Mutational analysis of a minibinder designed against Cmr5

Target, the CRISPR type III-B/RAMP module-associated protein Cmr5 from Thermocrinis: MRSKVQKLAQLAYECVKEVKGKEFASKYLAYARKLPSMITYNGLLTTVAFAKTKAKKEDAWRKLLEHLEKFLRKEGIKQDNKDLIEFLSEREVQEYRFITKRVLDFSQWLKRVAEGEIEDEGKAD

Starting binder, 89 residues: MPKIFRKVAKKLSKAKSSSEVYKLAKKLNKEFDKEDVKDLAEFFENDKNVKEFLEDYLNGEISKLDMILYLLYKMKRSERYKELVKEIQ

Predicted starting complex, target first:
Amino acid sequence: MRSKVQKLAQLAYECVKEVKGKEFASKYLAYARKLPSMITYNGLLTTVAFAKTKAKKEDAWRKLLEHLEKFLRKEGIKQDNKDLIEFLSEREVQEYRFITKRVLDFSQWLKRVAEGEIEDEGKAD
Amino acid sequence: MPKIFRKVAKKLSKAKSSSEVYKLAKKLNKEFDKEDVKDLAEFFENDKNVKEFLEDYLNGEISKLDMILYLLYKMKRSERYKELVKEIQ
Repeated sequence: MRSKVQKLAQLAYECVKEVKGKEFASKYLAYARKLPSMITYNGLLTTVAFAKTKAKKEDAWRKLLEHLEKFLRKEGIKQDNKDLIEFLSEREVQEYRFITKRVLDFSQWLKRVAEGEIEDEGKAD
Repeated sequence: MPKIFRKVAKKLSKAKSSSEVYKLAKKLNKEFDKEDVKDLAEFFENDKNVKEFLEDYLNGEISKLDMILYLLYKMKRSERYKELVKEIQ
């Protein structure tokens, strides 16, 4: 059975692989870089609510939200079909704190993997 | 207390999407001070989880915007909100 860290890294890689080569990949990378600080500074519920608002017009945000939900399902934290904002708003405070920490950990792996897999073509000569 | 709840409920009843709820939360974040947040949370005075979230907010562990969003979604699920919206409209 794989460790929790190995599962985080593997899922992050699978998520980023879905995005690599897409027209919105550079935006996904930019947003993945900001995601950990958004969660830390603004909180998880706020970050998800903001991302959902942006997802209406931006595929990169829609994919990031999809990947956050996939993570929560893989962890067994979310098992229902409720909207993610509604799900998070229903948690008791200790569970909300735990989920926030787990999502923050995953977001840091998403950032690391996206930085390694999605090249900024403008930087390469 | 009933005045702030009714004011927020009227605005929330007009929010058709999570995007509009988020925009309302941002507007309230600018308008509300700490006492306004406490007054809104008072509607749920007997809810243990609301009290714990509020305490975390007052201690700086949860952002003001997180607290407001939490309260808005808590309101949407409550029977008192549903009844009040029918009375207003």

The site comprised two largely helical stretches of Cmr5, around Tyr41 to Thr53 and Ile85 to Arg97. Binder helix 2 faced the first, helix 4 faced the second, and helix 5 reached both. Structures and binding outcomes alike were computed, and nothing was measured. Each variant was made from and compared with the baseline, the best design up to that point, and its mutations were carried forward only where stated.

Ser18 to Thr with Phe53 to Leu greatly reduced predicted binding. Binder Ser18, in helix 2, had rested against target Lys52, and Phe53, in helix 4, against target Val93 and Tyr96. The variant could not be placed reliably, and the two effects could not be separated.

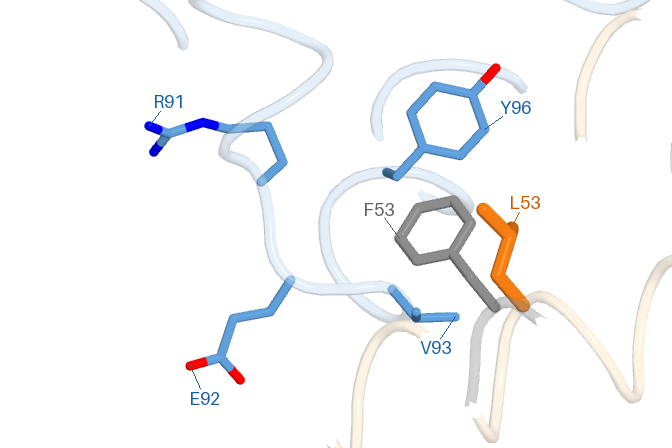
Phe53 to Leu beside target Val93 and Tyr96, with the old side chain gray, the new one orange and target residues blue. Only one of the repeated predictions is pictured each time, with dashes for its possible hydrogen bonds; the description keeps to bonds found in a majority of the models.

Asp66 to Glu, in helix 5, left predicted binding essentially unchanged. Glutamate kept the contact with target Gly43 and the hydrogen bond to target Tyr96 but lost those to target Thr46, while binder Ser63 lost its bond to the target Asn42 backbone. The lost bonds were apparently dispensable here.

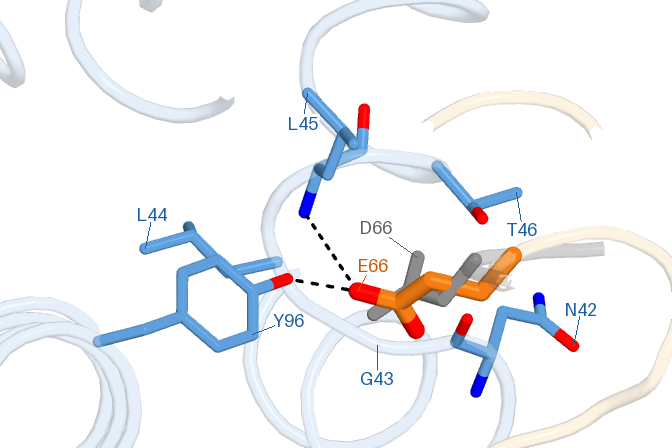
Asp66 to Glu near target Gly43, Thr46 and Tyr96.

Tyr22 to Ile with Asp66 to Gln gave a much poorer predicted binder, with no dependable placement. The pair removed both the helix 2 ring that lay against target Ala49 and Phe50 and the carboxylate near target Thr46 and Tyr96. Either loss could have been responsible.

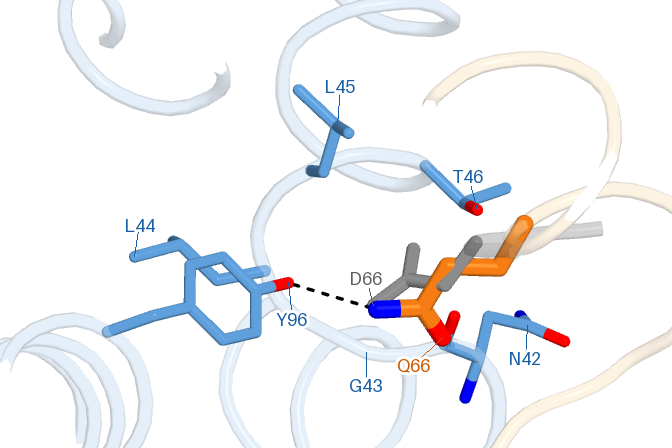
Asp66 to Gln near target Gly43, Thr46 and Tyr96.

When Ser17 to Tyr was paired with Ser18 to Gln, predicted binding fell sharply. Binder Ser17, in the loop before helix 2, had only grazed target Lys56, while its neighbour met target Lys52. Larger side chains may have crowded this edge, but the modelled complex was too uncertain to tell.

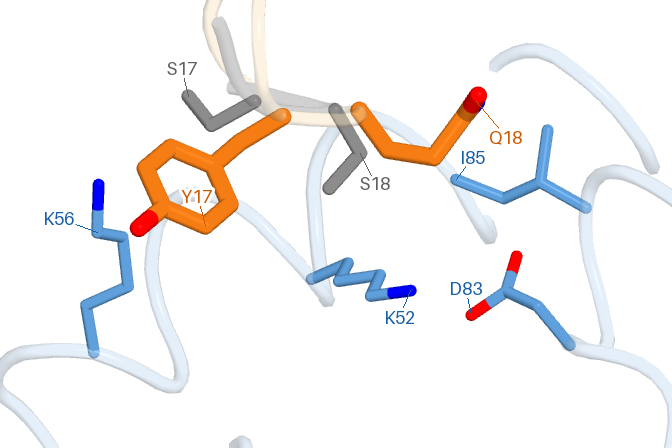
Ser17 to Tyr and Ser18 to Gln, overlaid on the baseline pose near target Lys52 and Lys56.

Ser18 to Ile with Tyr70 to Ser also strongly reduced predicted binding. Position 18 gained a branched hydrophobic group beside target Lys52, and helix 5 lost a ring that had brushed target Leu45 and Ser89. No reliable complex emerged to show which mattered.

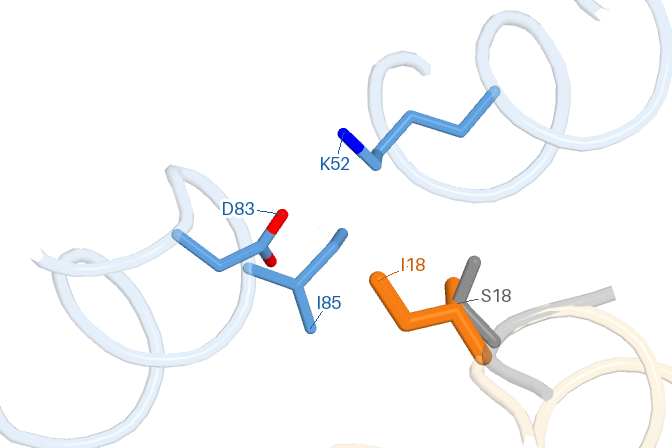
Ser18 to Ile near target Lys52, Asp83 and Ile85.

Tyr70 to His greatly improved predicted binding and became the baseline. Where tyrosine had only skimmed target Leu45 and Ser89, histidine settled against target Leu45 and Tyr96. Binder Ser63 also came to rest on target Asn42, while binder Ser18 drew back from target Lys52. The smaller ring probably fitted this space better.

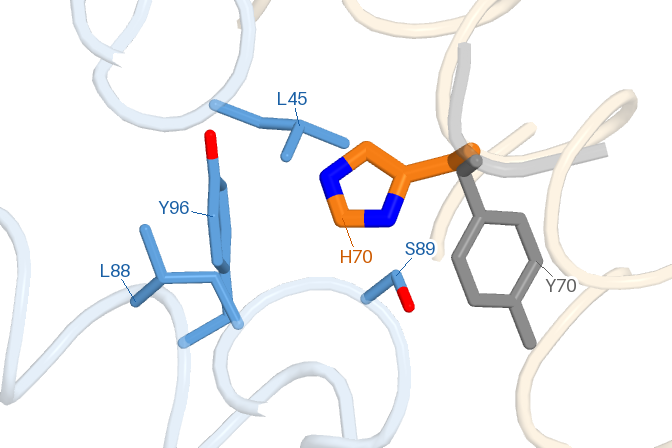
Tyr70 to His among target Leu45, Leu88, Ser89 and Tyr96.

Tyr22 to Asp with Asp56 to Ala made a far poorer predicted binder. Aspartate at position 22 still reached target Ala49 but no longer Phe50. In helix 4, alanine gave up the salt bridge to target Arg97 and scarcely reached target Val93. Lost aromatic packing and lost charge pairing were both plausible causes.

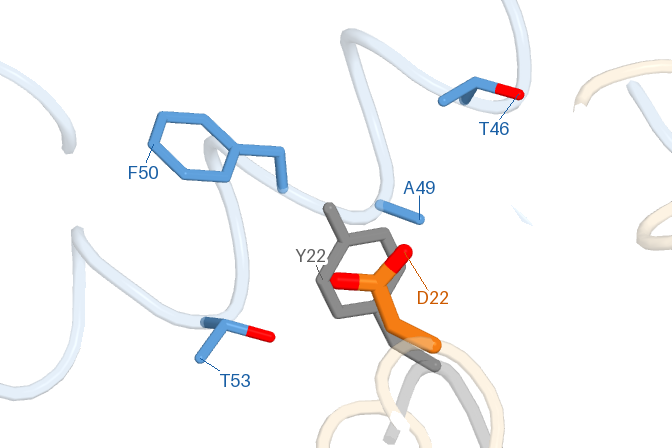
Tyr22 to Asp near target Ala49 and Phe50.

With Asn49 to Pro, in helix 4, predicted binding was greatly reduced. Asparagine had lain against target Glu92 and hydrogen bonded to the backbone of target Val93. Proline cannot donate a hydrogen bond and can distort a helix, which may explain why the variant found no convincing position.

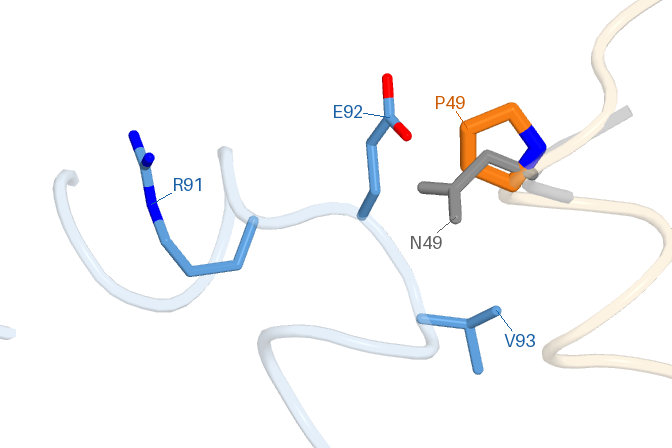
Asn49 to Pro, overlaid on the baseline pose near target Glu92 and Val93.

Ser18 to Thr with Asn49 to Asp yielded a much poorer predicted binder whose placement was uncertain. Binder Ser18 had by now only slight contact with target Lys52 and Ile85, whereas position 49 brought a new negative charge toward target Glu92. This pair alone could not apportion the loss.

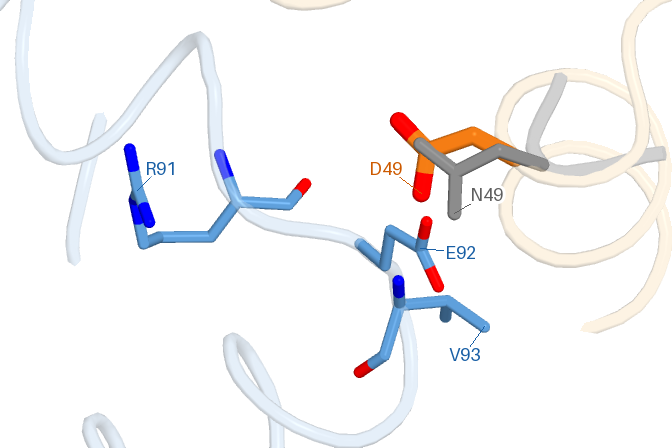
Asn49 to Asp from the double mutant, overlaid on the baseline pose near target Glu92 and Val93.

Asn49 to Asp by itself sharply reduced predicted binding, again leaving no trustworthy complex. Aspartate resembles asparagine in size but lacks its amide donor and is charged. Loss of the bond to the target Val93 backbone and repulsion from target Glu92 were therefore likely explanations.

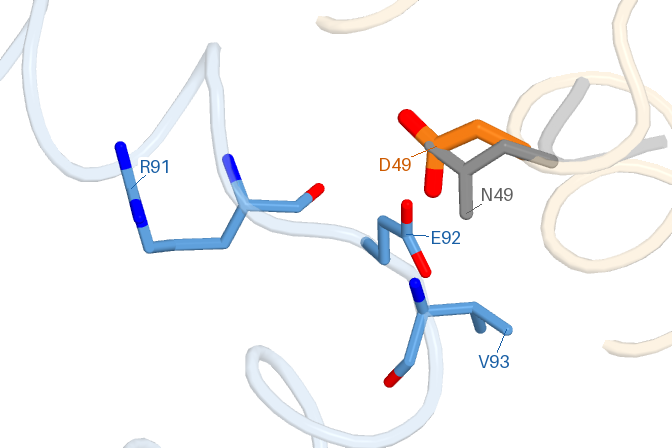
Asn49 to Asp alone, overlaid on the baseline pose near target Arg91, Glu92 and Val93.

Combining Asn49 to Asp with His70 to Tyr left predicted binding far below the baseline. Binder Asp49 sat close to the like charge of target Glu92 and lacked the backbone bond, supporting the earlier inference. The restored tyrosine leaned on target Ser89 instead of Leu45 and Tyr96, and binder Ser63 lost its packing against target Asn42.

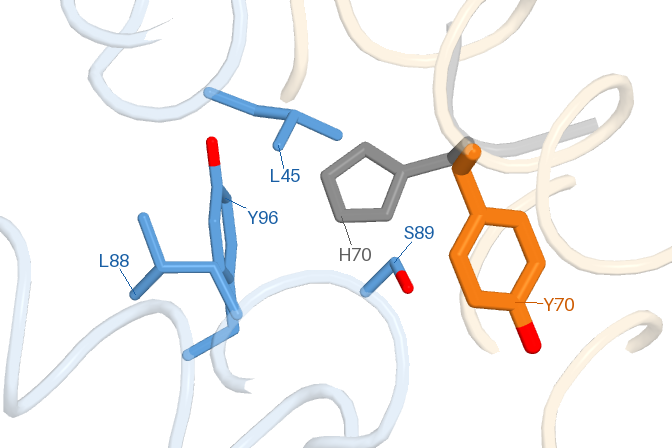
His70 to Tyr among target Leu45, Ser89 and Tyr96.

Phe53 to Trp produced a much poorer predicted binder. Phenylalanine had fitted against target Glu92, Val93 and Tyr96, but with tryptophan the binder shifted and the new ring merely grazed target Glu75. The indole was probably too bulky for the original position.

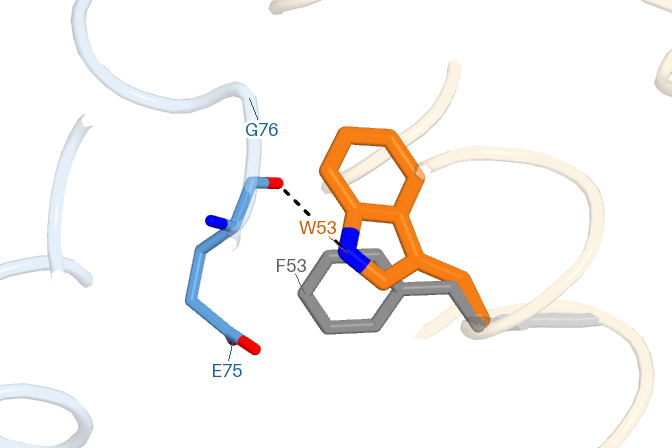
Phe53 to Trp near target Glu75 and Gly76, with the baseline binder overlaid on the variant's pose.

Phe53 to Leu with His70 to Tyr greatly reduced predicted binding, and no reliable arrangement was found. Both replaced residues had touched target Tyr96, so packing around that ring may have suffered. This variant amounted to the starting design with only Leu53 changed, suggesting that leucine did not suffice in that setting.

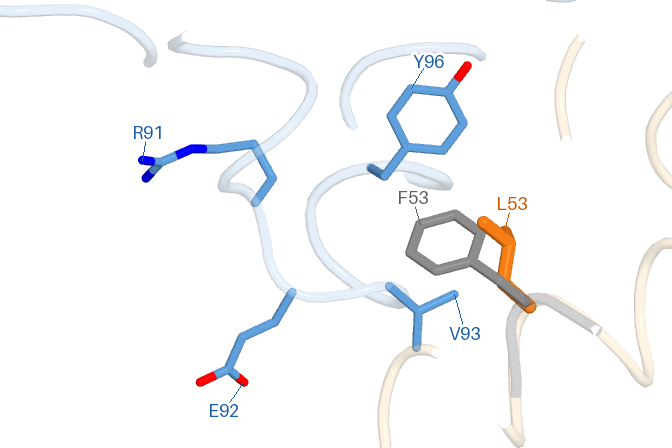
Phe53 to Leu near target Glu92, Val93 and Tyr96.

Tyr22 to Asn caused a large reduction in predicted binding. Asparagine stayed against target Ala49 and added hydrogen bonds to its backbone and to target Thr53, but lost contact with target Phe50. The new bonds apparently could not replace a broad aromatic surface, consistent with the isoleucine and aspartate variants.

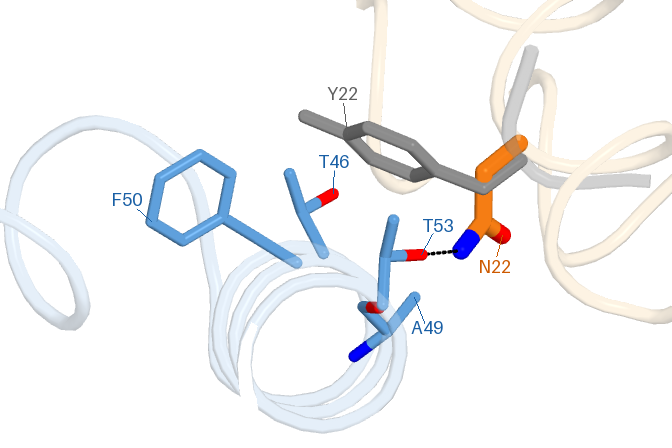
Tyr22 to Asn near target Ala49, Phe50 and Thr53.

Phe53 to Leu with Asp56 to Tyr gave a better predicted binder, and both mutations joined His70 in the baseline. Leucine retained only the contact with target Val93, while tyrosine exchanged the salt bridge to target Arg97 for packing against target Val93 and Arg97. Binder Glu52 gained packing and a hydrogen bond with target Gln94, and binder Tyr22 reached target Thr53. The new ring may have compensated for the smaller residue at position 53, but neither mutation was tested alone on this baseline.

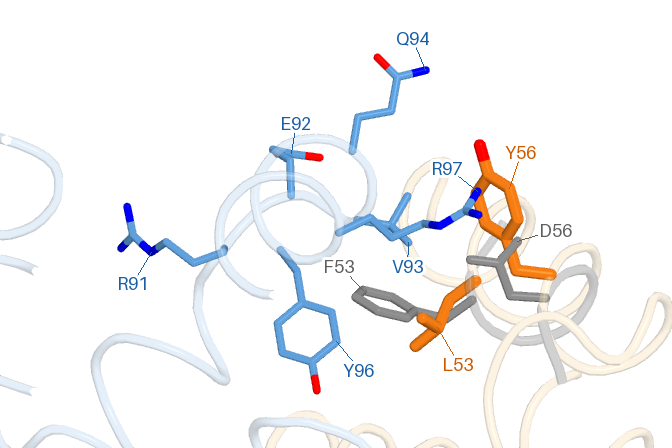
Phe53 to Leu and Asp56 to Tyr near target Val93, Gln94, Tyr96 and Arg97.

After Tyr56 to Glu with Tyr73 to Met, predicted binding was much reduced. Glutamate still touched target Val93 and Arg97 and formed a salt bridge with the latter. Methionine, in helix 5, kept target Ile85 and Ser89 and added Glu86. These contacts did not explain the decline. It may have reflected the removal of two rings, or the separation of binder Ser19 from target Thr53 and of binder Glu52 from target Gln94.

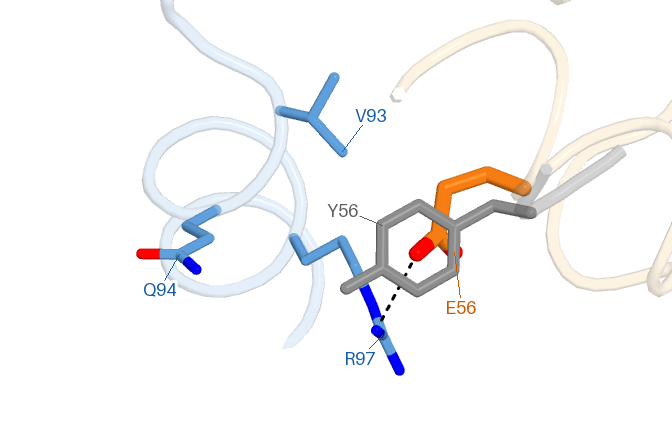
Tyr56 to Glu near target Val93, Gln94 and Arg97.

Leu53 to Asn resulted in a far poorer predicted binder that could not be positioned with confidence. Leucine had covered target Val93, and a polar amide of similar size was probably a poor partner for that hydrophobic side chain.

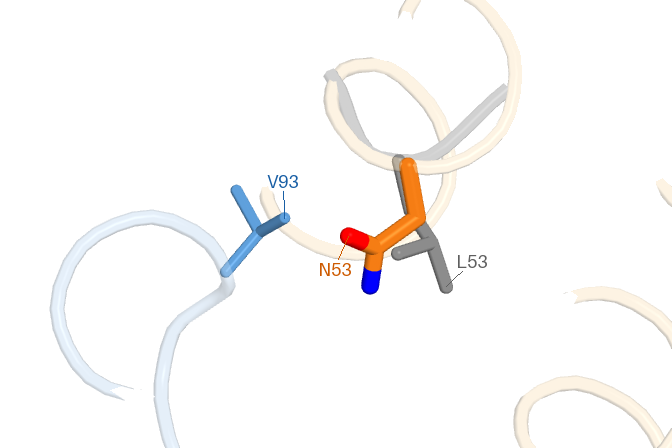
Leu53 to Asn, overlaid on the baseline pose near target Val93.

Ser19 to Thr, in helix 2, made no appreciable difference to predicted binding. Both residues lay against target Thr53, so the added methyl group seemed to be tolerated without benefit.

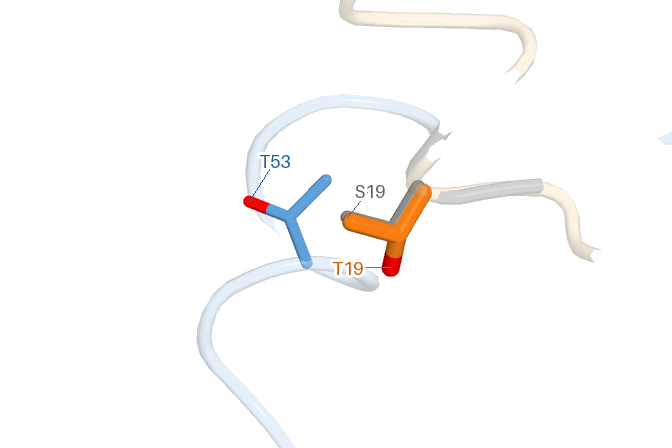
Ser19 to Thr beside target Thr53.

With Asn29 to Asp, predicted binding stayed about the same. This helix 2 position had no persistent target contact in either form, and new packing between binder Glu61 and target Arg97 brought no evident gain.

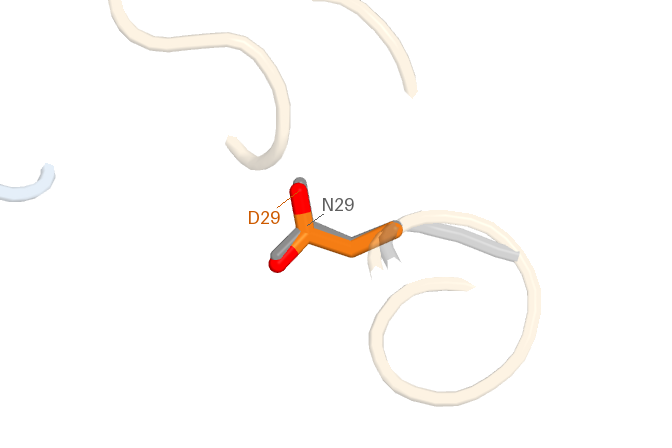
Asn29 to Asp, with no target residue close enough to be drawn.

The best design, a far better predicted binder than the start, carried Phe53 to Leu, Asp56 to Tyr and Tyr70 to His, and its interface was modelled with confidence. Its sequence was: MPKIFRKVAKKLSKAKSSSEVYKLAKKLNKEFDKEDVKDLAEFFENDKNVKELLEYYLNGEISKLDMILHLLYKMKRSERYKELVKEIQ

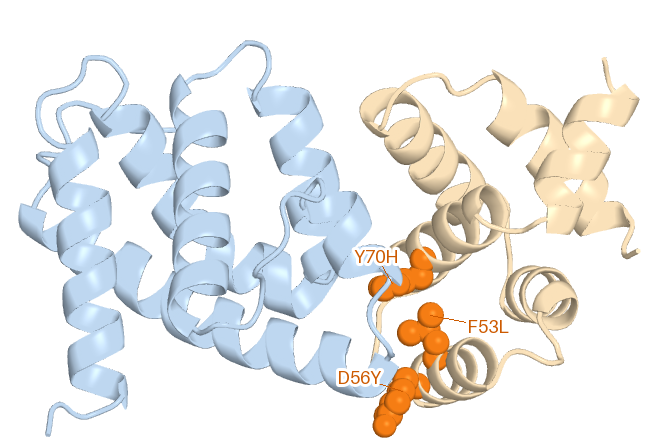
The final complex, with the target pale blue, the binder pale orange and the side chains that differ from the start as orange spheres.

Overall, the predictions favored a compact histidine ring at binder position 70 against target Leu45 and Tyr96, tyrosine at 22 over target Ala49 and Phe50, and a neutral amide at 49 beside target Glu92 and the Val93 backbone. Around target Val93 and Arg97 they favored a moderately sized hydrophobic residue at 53, with leucine doing well only alongside Tyr56 and His70. Either acidic residue served at 66 as a hydrogen bond partner for target Tyr96. Binder Leu65 and Leu69 against target Thr46, and binder Tyr73 and Arg77 against target Ser89, also carried the interface, although none was varied alone.

The predictions disfavored aspartate or proline at binder position 49, tryptophan or asparagine at 53, and small polar residues at 22, even when these added hydrogen bonds. Every variant that enlarged binder Ser18 also fared poorly, but always with a second mutation, so the case for keeping that position small remained tentative.